# A nanobody interface on a bacterial response regulator

The surface considered here belongs to a bacterial response regulator transcription factor. It comprises one face of a helix, the acidic loop leading into it, and a neighbouring, largely nonpolar stretch that runs from a strand through a loop into another helix. The binder is a nanobody, with three variable loops (CDR1, CDR2 and CDR3) on a conserved framework.

Target sequence: MDSNPVSNPRILVVLEDDSLFAILSYKLERQGFQVSRASDGIQALERMEQQYFELLLIDILIQKLDGFQVMREIQQREQVQEPGAMVVISAREDEDDILSAFRLGCVDYVTIPFSINVLIARLYNALKHVQHSPVRTG

Starting nanobody: QVQLVESGGGLVQSGDSLRLSCTASGRTSDIDSIGWYRQAPGKRRELVADIFGEDETFYADSVKGRFTISRDNTKDTVYLQMNSLKPEDTAVYYCNALTLSTFTRYWGKGTQVTVSS

The two are predicted to dock like this:
């Protein structure tokens, strides 16, 4: 018997709001995600140094390092395990902000307000980018 | 579009219990969570407890084991059972509802809880 579950994707959610995080974590866990939290940009980098995440869901408007700074640091720090895909969730709707996020490598940008069911669908779409996981040489 | 009415506050002694209630009316089907915040004089408003989904709950560390949040079958009335009250629990307690589809928080007018030593 070797039916490995297709995924229990590990997602790092970077949000400051405790209530929003609790609701989102609940919904994501019901969908089979393994949810981890960071409440600021420094904690986000620390989490990604400690383990690999298939998905990063990150707000731009967070403390210590904002979401743009975190995404830049992911590209620059060798000790950070780059996530399989990055999705931004933010109240910032300016075209320049959205374009900057895509230039930094996010695969989707979800504006607040949002439908939770639509967000989940967008996260599953982002997982398609993860199926090209880092190649192991050997 | 959502109105929240709190009740149950009052003056009690340390070690006593109180039960707060919050009734939501209006467009309540869009509510994703209902919970309680509190604000002591000179302090920031802080989340105390939240209930959502299929009776999933969140509690601040300072109240875990002493406070219990629950709701009725309609999910429109939410209760906060506060046991083993301490003077540091003295605050105005506000009901809050969150609607994610519009990212709107609705607040009640608050109910005073005062715990004397």

All structures and binding changes described here are computed predictions, not measurements. Residues are numbered sequentially along each chain, without an antibody numbering scheme. Every edit is to the binder, and each round is compared with the parent sequence, meaning the best design so far. The starting nanobody has no reliably predicted placement on the target.

## CDR3 and its surroundings

In round 1, the p.Asp50Thr + p.Leu98Phe + p.Leu100Trp variant loses to the parent sequence on predicted affinity. It removes a CDR2 charge and enlarges two CDR3 side chains. Neither design docks convincingly, so contacts cannot explain this uncertain difference, and the edits are dropped.

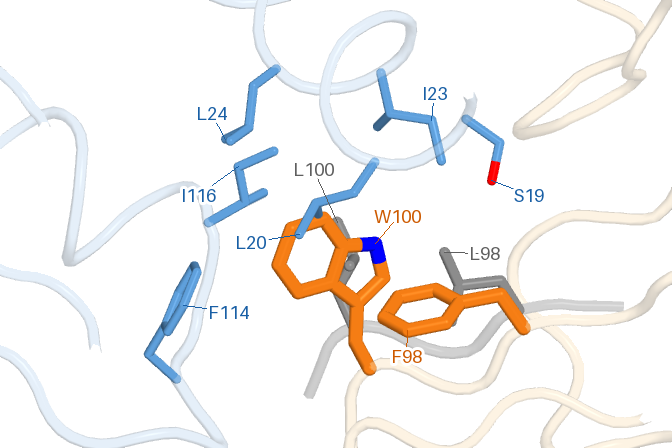
Binder edits p.Leu98Phe and p.Leu100Trp near target Leu20, Ile23 and Phe114, with old side chains gray, new ones orange and target residues blue. These views use one predicted model apiece and draw its polar contacts as dashes; the text follows the consensus of the predictions, so the two can differ.

In silico, round 2's p.Arg105His should greatly raise affinity for the target. A well-defined complex appears, with His105 of CDR3 lying against target Asp17 and hydrogen bonding to it. Arginine might seem the natural partner for an aspartate, but the compact imidazole ring probably fits this space better. The variant becomes the parent sequence.

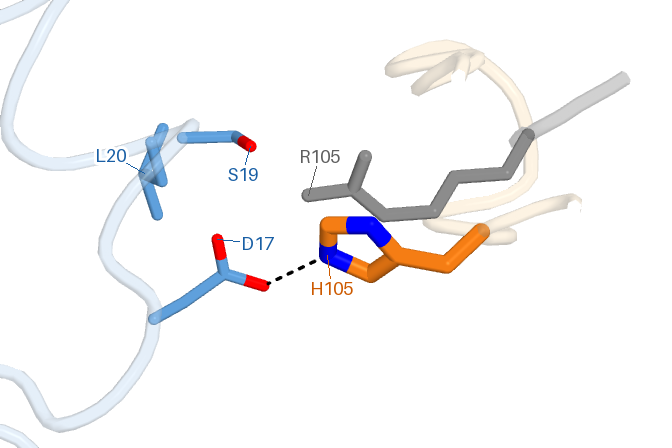
Binder edit p.Arg105His beside target Asp17, Ser19 and Leu20.

## CDR2 and the helix face

In round 3, p.Phe58Leu produces looser predicted binding than the parent sequence. Leucine still meets target Ala22, while binder Asp50 gains a hydrogen bond to target Ser19 and binder Leu98 reaches target Leu20. However, framework Leu47 loses its backbone hydrogen bond to target Asp18. The aromatic ring may help seat the framework, and Phe58 stays.

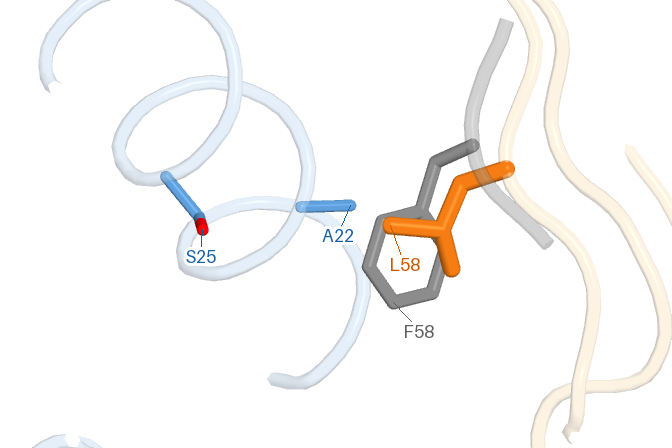
Binder edit p.Phe58Leu near target Ala22 and Ser25.

Round 4 introduces p.Ser33Asn + p.Phe52Gln + p.Phe58Trp, and the predicted outcome for binding is a steep decline. In the parent sequence, Ser33 of CDR1 touches target Ile23, Phe58 meets Ala22, and Phe52 spans Ala22, Ile23 and Tyr26. The variant has no dependable pose. Polar glutamine plausibly covers this nonpolar face poorly, though either enlarged neighbour could also interfere.

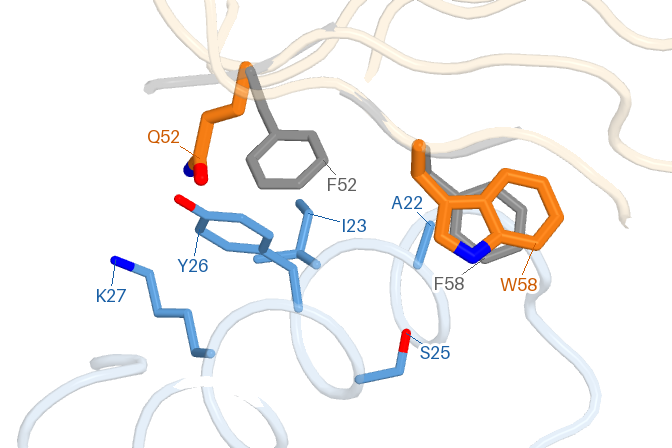
Binder edits p.Phe52Gln and p.Phe58Trp, laid onto the parent pose near target Ala22, Ile23 and Tyr26.

Our model suggests that round 5's p.Phe52Arg + p.Phe58Glu + p.Leu100Thr severely hinders recognition of the target. Charges replace the rings covering the target helix, and threonine replaces the leucine resting on target Ile116. No convincing complex remains, perhaps because burying charged groups against hydrocarbon costs them their hydration and offers little in return.

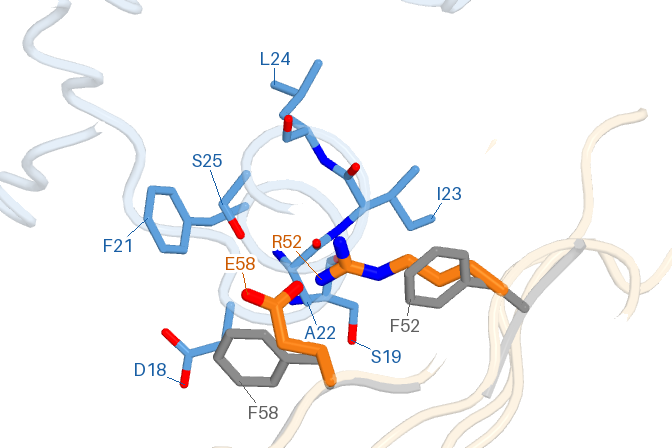
Binder edits p.Phe52Arg and p.Phe58Glu, superimposed on the parent pose near target Asp18, Ala22 and Ile23.

Against the parent sequence, round 6's p.Asp50Tyr + p.Phe52Tyr + p.Phe103Leu variant loses heavily on predicted affinity. Binder Asp50 only grazes target Ser19 and Ala22, whereas Phe103 lies against target Asp17, Leu20 and Ile112. The variant's placement is unreliable even though position 52 remains aromatic. Two tyrosines may crowd the helix, but their effect cannot be separated from the CDR3 edit.

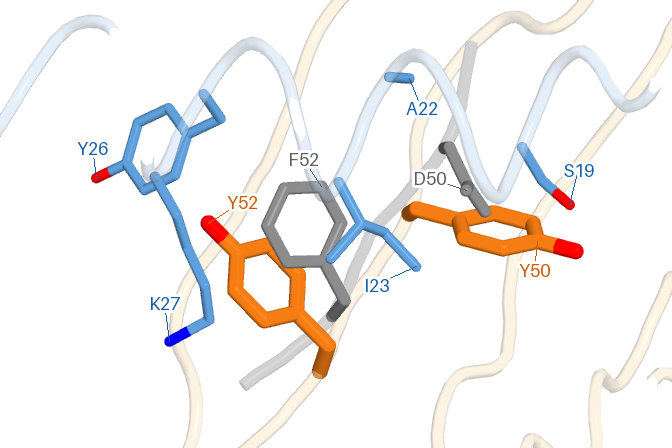
Binder edits p.Asp50Tyr and p.Phe52Tyr near target Ser19, Ala22, Ile23 and Tyr26.

In silico, round 7's p.Glu56Asp should leave affinity about the same. Like glutamate, the shorter acid rests on target Tyr26, and it adds a hydrogen bond to that residue. Such a bond may merely replace one to water. The parent sequence is retained.

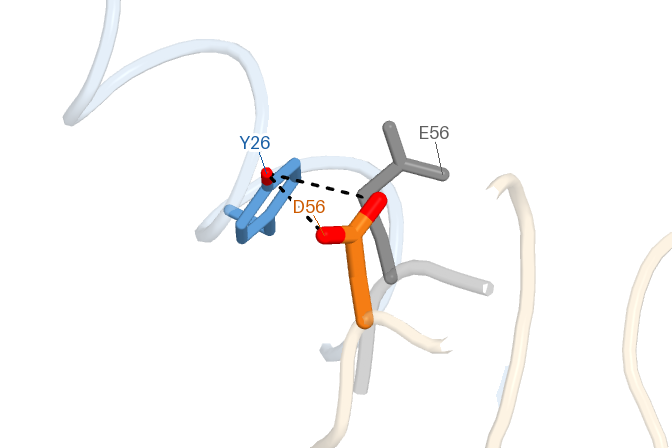
Binder edit p.Glu56Asp beside target Tyr26.

In round 8, p.Ser33Ala + p.Phe103Thr + p.His105Arg produces much looser modelled binding. The edits trim side chains facing target Ile23, Leu20 and Ile112, and remove the histidine bonded to Asp17. The pose becomes uncertain again. Given round 2, the return of arginine is the leading suspect.

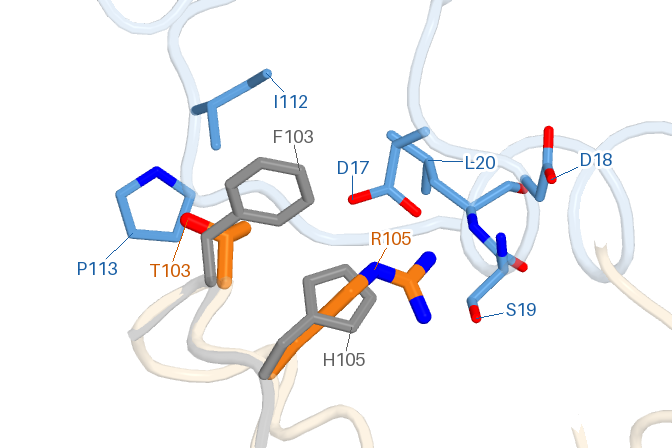
Binder edits p.Phe103Thr and p.His105Arg, overlaid on the parent pose near target Asp17, Leu20 and Ile112.

Round 9 makes the change p.Phe52His + p.Thr57Tyr + p.Leu100Ser, and computed binding falls sharply. Binder Thr57 has only a marginal contact with target Tyr26, while Phe52 and Leu100 supply nonpolar cover for the helix and Ile116. Making both more polar may explain why the variant cannot be placed with confidence, although the added tyrosine could contribute.

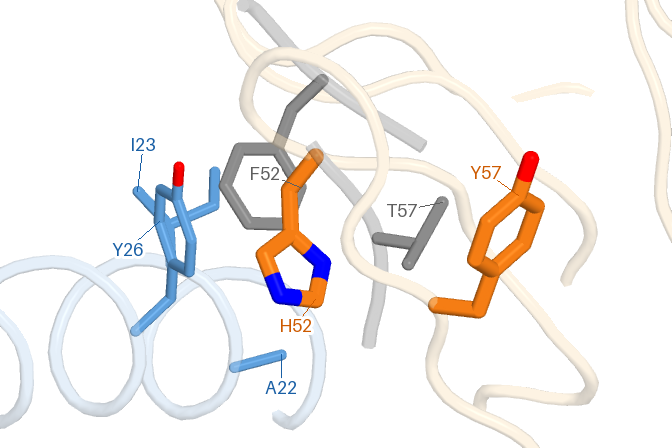
Binder edits p.Phe52His and p.Thr57Tyr near target Ala22, Ile23 and Tyr26.

## The rim and the Ser19 region

Our model suggests that round 10's p.Ser101Tyr has little effect on recognition. Serine and tyrosine alike only brush target Pro113, so the added ring apparently finds little surface to cover. The edit is not kept.

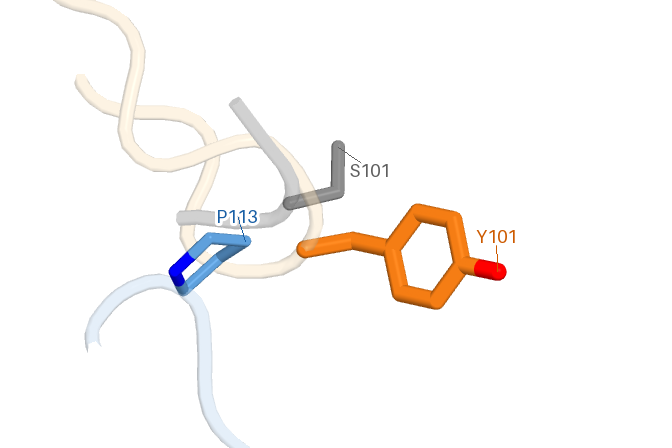
Binder edit p.Ser101Tyr near target Pro113.

In round 11, the p.Asp50Glu + p.Phe52Pro + p.Phe103Met variant loses badly to the parent sequence on predicted affinity. It lengthens the acid near target Ser19 and removes the aromatic rings facing Ile23 and Ile112, leaving no credible pose. Proline also restricts the backbone and could distort CDR2, but no single cause is isolated.

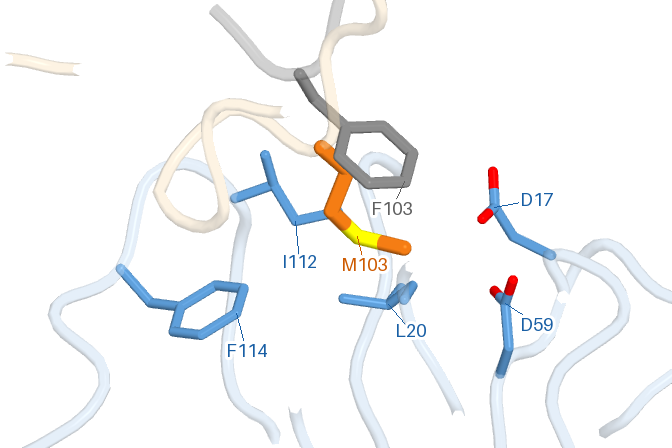
Binder edit p.Phe103Met near target Asp17, Leu20, Ile112 and Phe114.

In silico, round 12's p.Ser33Thr should not appreciably alter affinity. Threonine keeps the contact with target Ile23, and the binder's Asp50 bond to Ser19 and Leu98 contact with Leu20 appear, as in round 3. Those additions bring no net benefit in either case, and Ser33 stays.

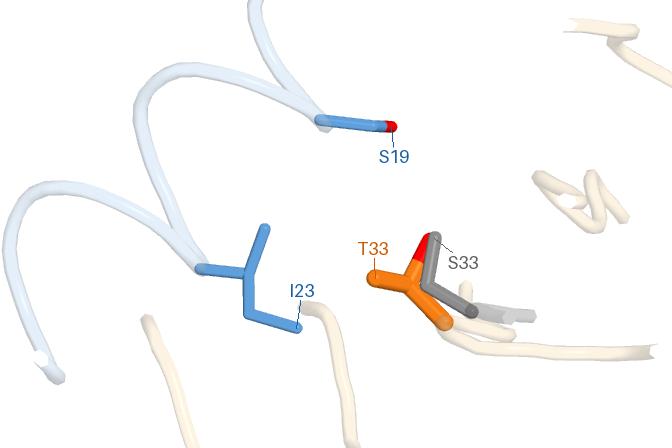
Binder edit p.Ser33Thr near target Ser19 and Ile23.

In round 13, p.Phe58Leu + p.Leu100Val + p.His105Lys produces looser predicted binding than the parent sequence. Lys105 forms a salt bridge with target Asp17, but the interface rearranges: Leu58 shifts from target Ala22 to Asp18, and Val100 leaves Ile116 for Leu20 and Ile23.

CDR3 gains contacts with target Phe114, including a backbone hydrogen bond from Ser101. Meanwhile, framework Tyr37 loses its contact with target Asp18 and its bond to the Ser19 backbone, and Leu47 loses its bond to Asp18. As in round 3, Leu58 accompanies a weaker framework grip, which may outweigh the salt bridge.

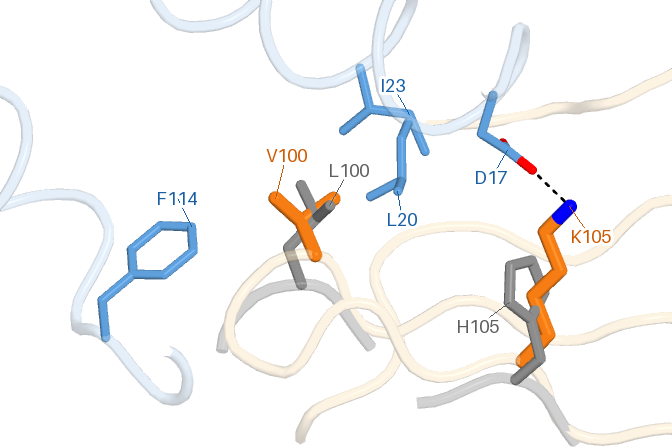
Binder edits p.Leu100Val and p.His105Lys near target Asp17, Leu20, Ile23 and Phe114, with the old binder laid onto the new pose.

Round 14 introduces p.Asp50Gln + p.Glu56Phe + p.Ser101Phe, with essentially no change in predicted binding. Gln50 hydrogen bonds to target Ser19, including its backbone, Phe56 covers Ala22 and Tyr26, and Phe101 merely skims Pro113. Binder Phe103 reaches target Phe114, while Phe52 trades Tyr26 for Lys27. Binder Tyr37 and Leu98 lose packing against Asp18 and Ser19, respectively. Gains and losses seem to cancel, and the parent sequence stands.

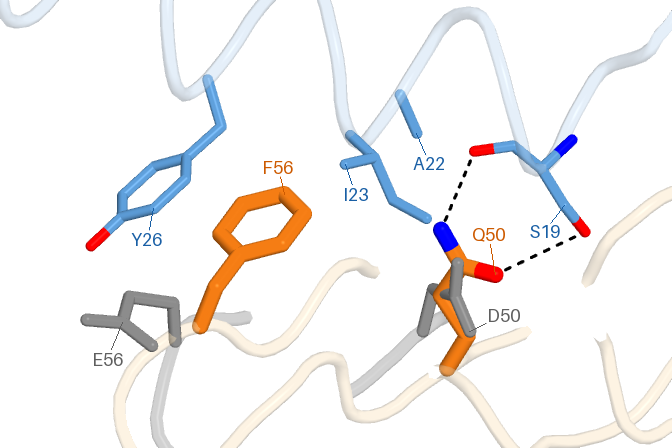
Binder edits p.Asp50Gln and p.Glu56Phe near target Ser19, Ala22 and Tyr26.

## CDR3 and the flanks of the helix

Our model suggests that round 15's p.Thr57Ile + p.Phe103Asp + p.His105Arg strongly hinders recognition. Position 57 is peripheral, but Asp103 puts a negative charge where phenylalanine met target Asp17, Leu20 and Ile112. Repulsion and the loss of His105 could each account for the absence of a reliable pose.

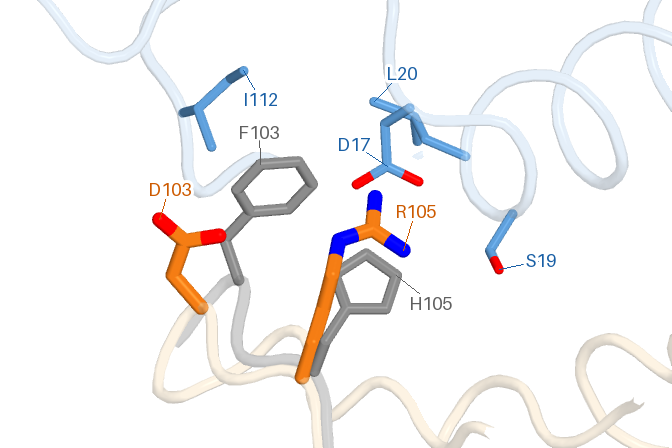
Binder edits p.Phe103Asp and p.His105Arg, placed on the parent pose near target Asp17, Leu20 and Ile112.

Against the parent sequence, round 16's p.Glu56Val + p.Phe58Tyr + p.Leu98Phe variant wins on predicted affinity. Val56 and Tyr58 preserve the contacts with target Tyr26 and Ala22. Where Leu98 met only target Ser19, Phe98 extends across Leu20 and Ile23 too, and binder Phe103 exchanges Asp17 for Phe114. Broader nonpolar packing is a plausible explanation, though Phe98 is never tested alone and also featured in round 1, on a parent lacking His105. All three edits enter the parent sequence.

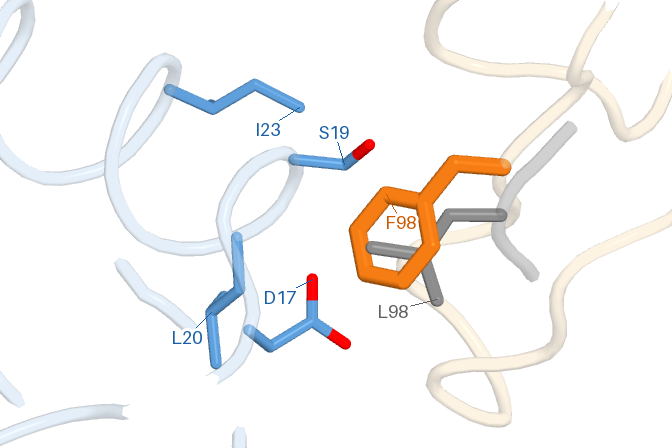
Binder edit p.Leu98Phe near target Ser19, Leu20 and Ile23.

In silico, round 17's p.Val56Glu + p.Ser101Arg + p.Phe103Thr should raise affinity. The restored Glu56 rests on target Tyr26 and now hydrogen bonds to it. Position 101, previously just grazing Pro113, forms a backbone-to-backbone hydrogen bond with target Phe114, which binder Leu100 also reaches. Thr103 keeps Leu20 and Ile112 while giving up Pro113 and Phe114.

The smaller threonine may let CDR3 settle closer, since the new backbone bond needs no arginine side chain and serine made it in round 13. Its presence here also suggests that it was not the main problem in round 8. The variant becomes the parent sequence.

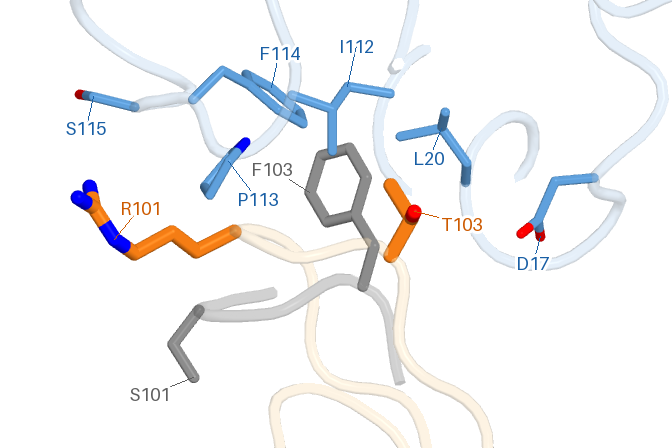
Binder edits p.Ser101Arg and p.Phe103Thr near target Leu20, Ile112, Pro113 and Phe114.

In round 18, p.Ser33Gly + p.Asp50Glu + p.His105Thr produces far looser modelled binding. Binder Ser33 and Asp50 make only glancing contacts with the target helix, whereas His105 bonds to Asp17. Threonine may be too short to replace it, although glycine's flexibility or the longer acid could also help explain why no trustworthy pose survives.

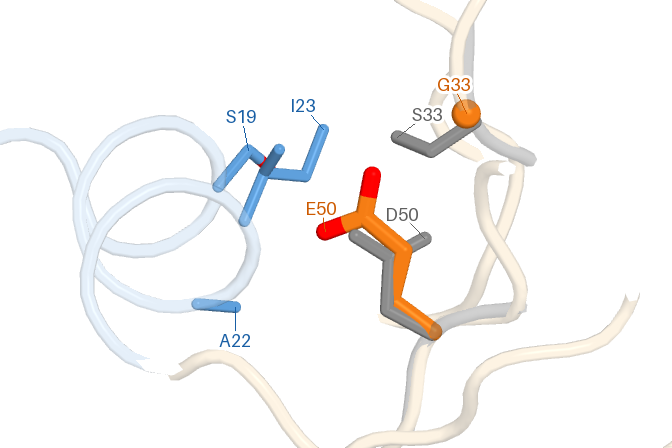
Binder edits p.Ser33Gly and p.Asp50Glu, laid onto the parent pose near target Ser19, Ala22 and Ile23.

## The interface as a whole

The best design is that of round 17, which carries p.Phe58Tyr + p.Leu98Phe + p.Ser101Arg + p.Phe103Thr + p.Arg105His. It has a confidently modelled interface and is predicted to bind far better than the starting nanobody.

Final nanobody: QVQLVESGGGLVQSGDSLRLSCTASGRTSDIDSIGWYRQAPGKRRELVADIFGEDETYYADSVKGRFTISRDNTKDTVYLQMNSLKPEDTAVYYCNAFTLRTTTHYWGKGTQVTVSS

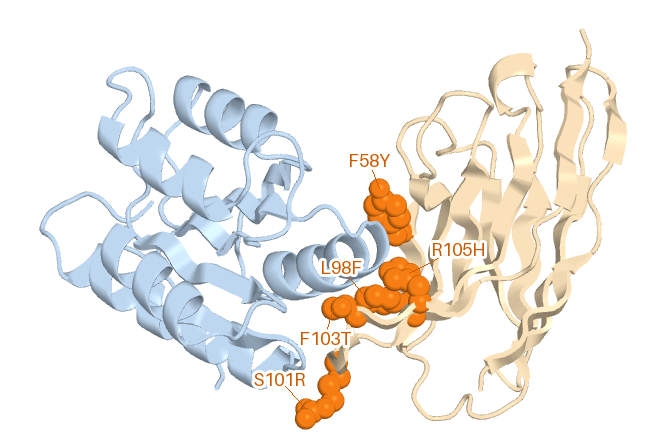
The final complex, with the target pale blue, the binder pale orange and side chains that differ from the start as orange spheres.

At the target's acidic end, the predictions favor histidine at binder position 105 facing Asp17, the only edit to give a large gain by itself. They also favor preserving the hydrogen bonds from framework Tyr37 and Leu47 to target Ser19 and Asp18.

Along the helix, the preference is for aromatic cover: binder Phe52 on Ile23 and Tyr26, phenylalanine or tyrosine at 58 on Ala22, and Phe98 across Ser19, Leu20 and Ile23. Position 56 is permissive, with glutamate offering a hydrogen bond to Tyr26. Beside the helix, the favored CDR3 places nonpolar Leu100 against target Ile23, Phe114 and Ile116, Thr102 against Pro113, and compact Thr103 against Leu20 and Ile112, while the backbone at 101 pairs with Phe114.

The predictions argue against arginine at 105 and leucine at 58, and find no benefit in an aromatic ring at 101. On the less direct evidence of combined edits, they also discourage replacing Phe52, making position 100 polar, or putting an acid at 58 or 103.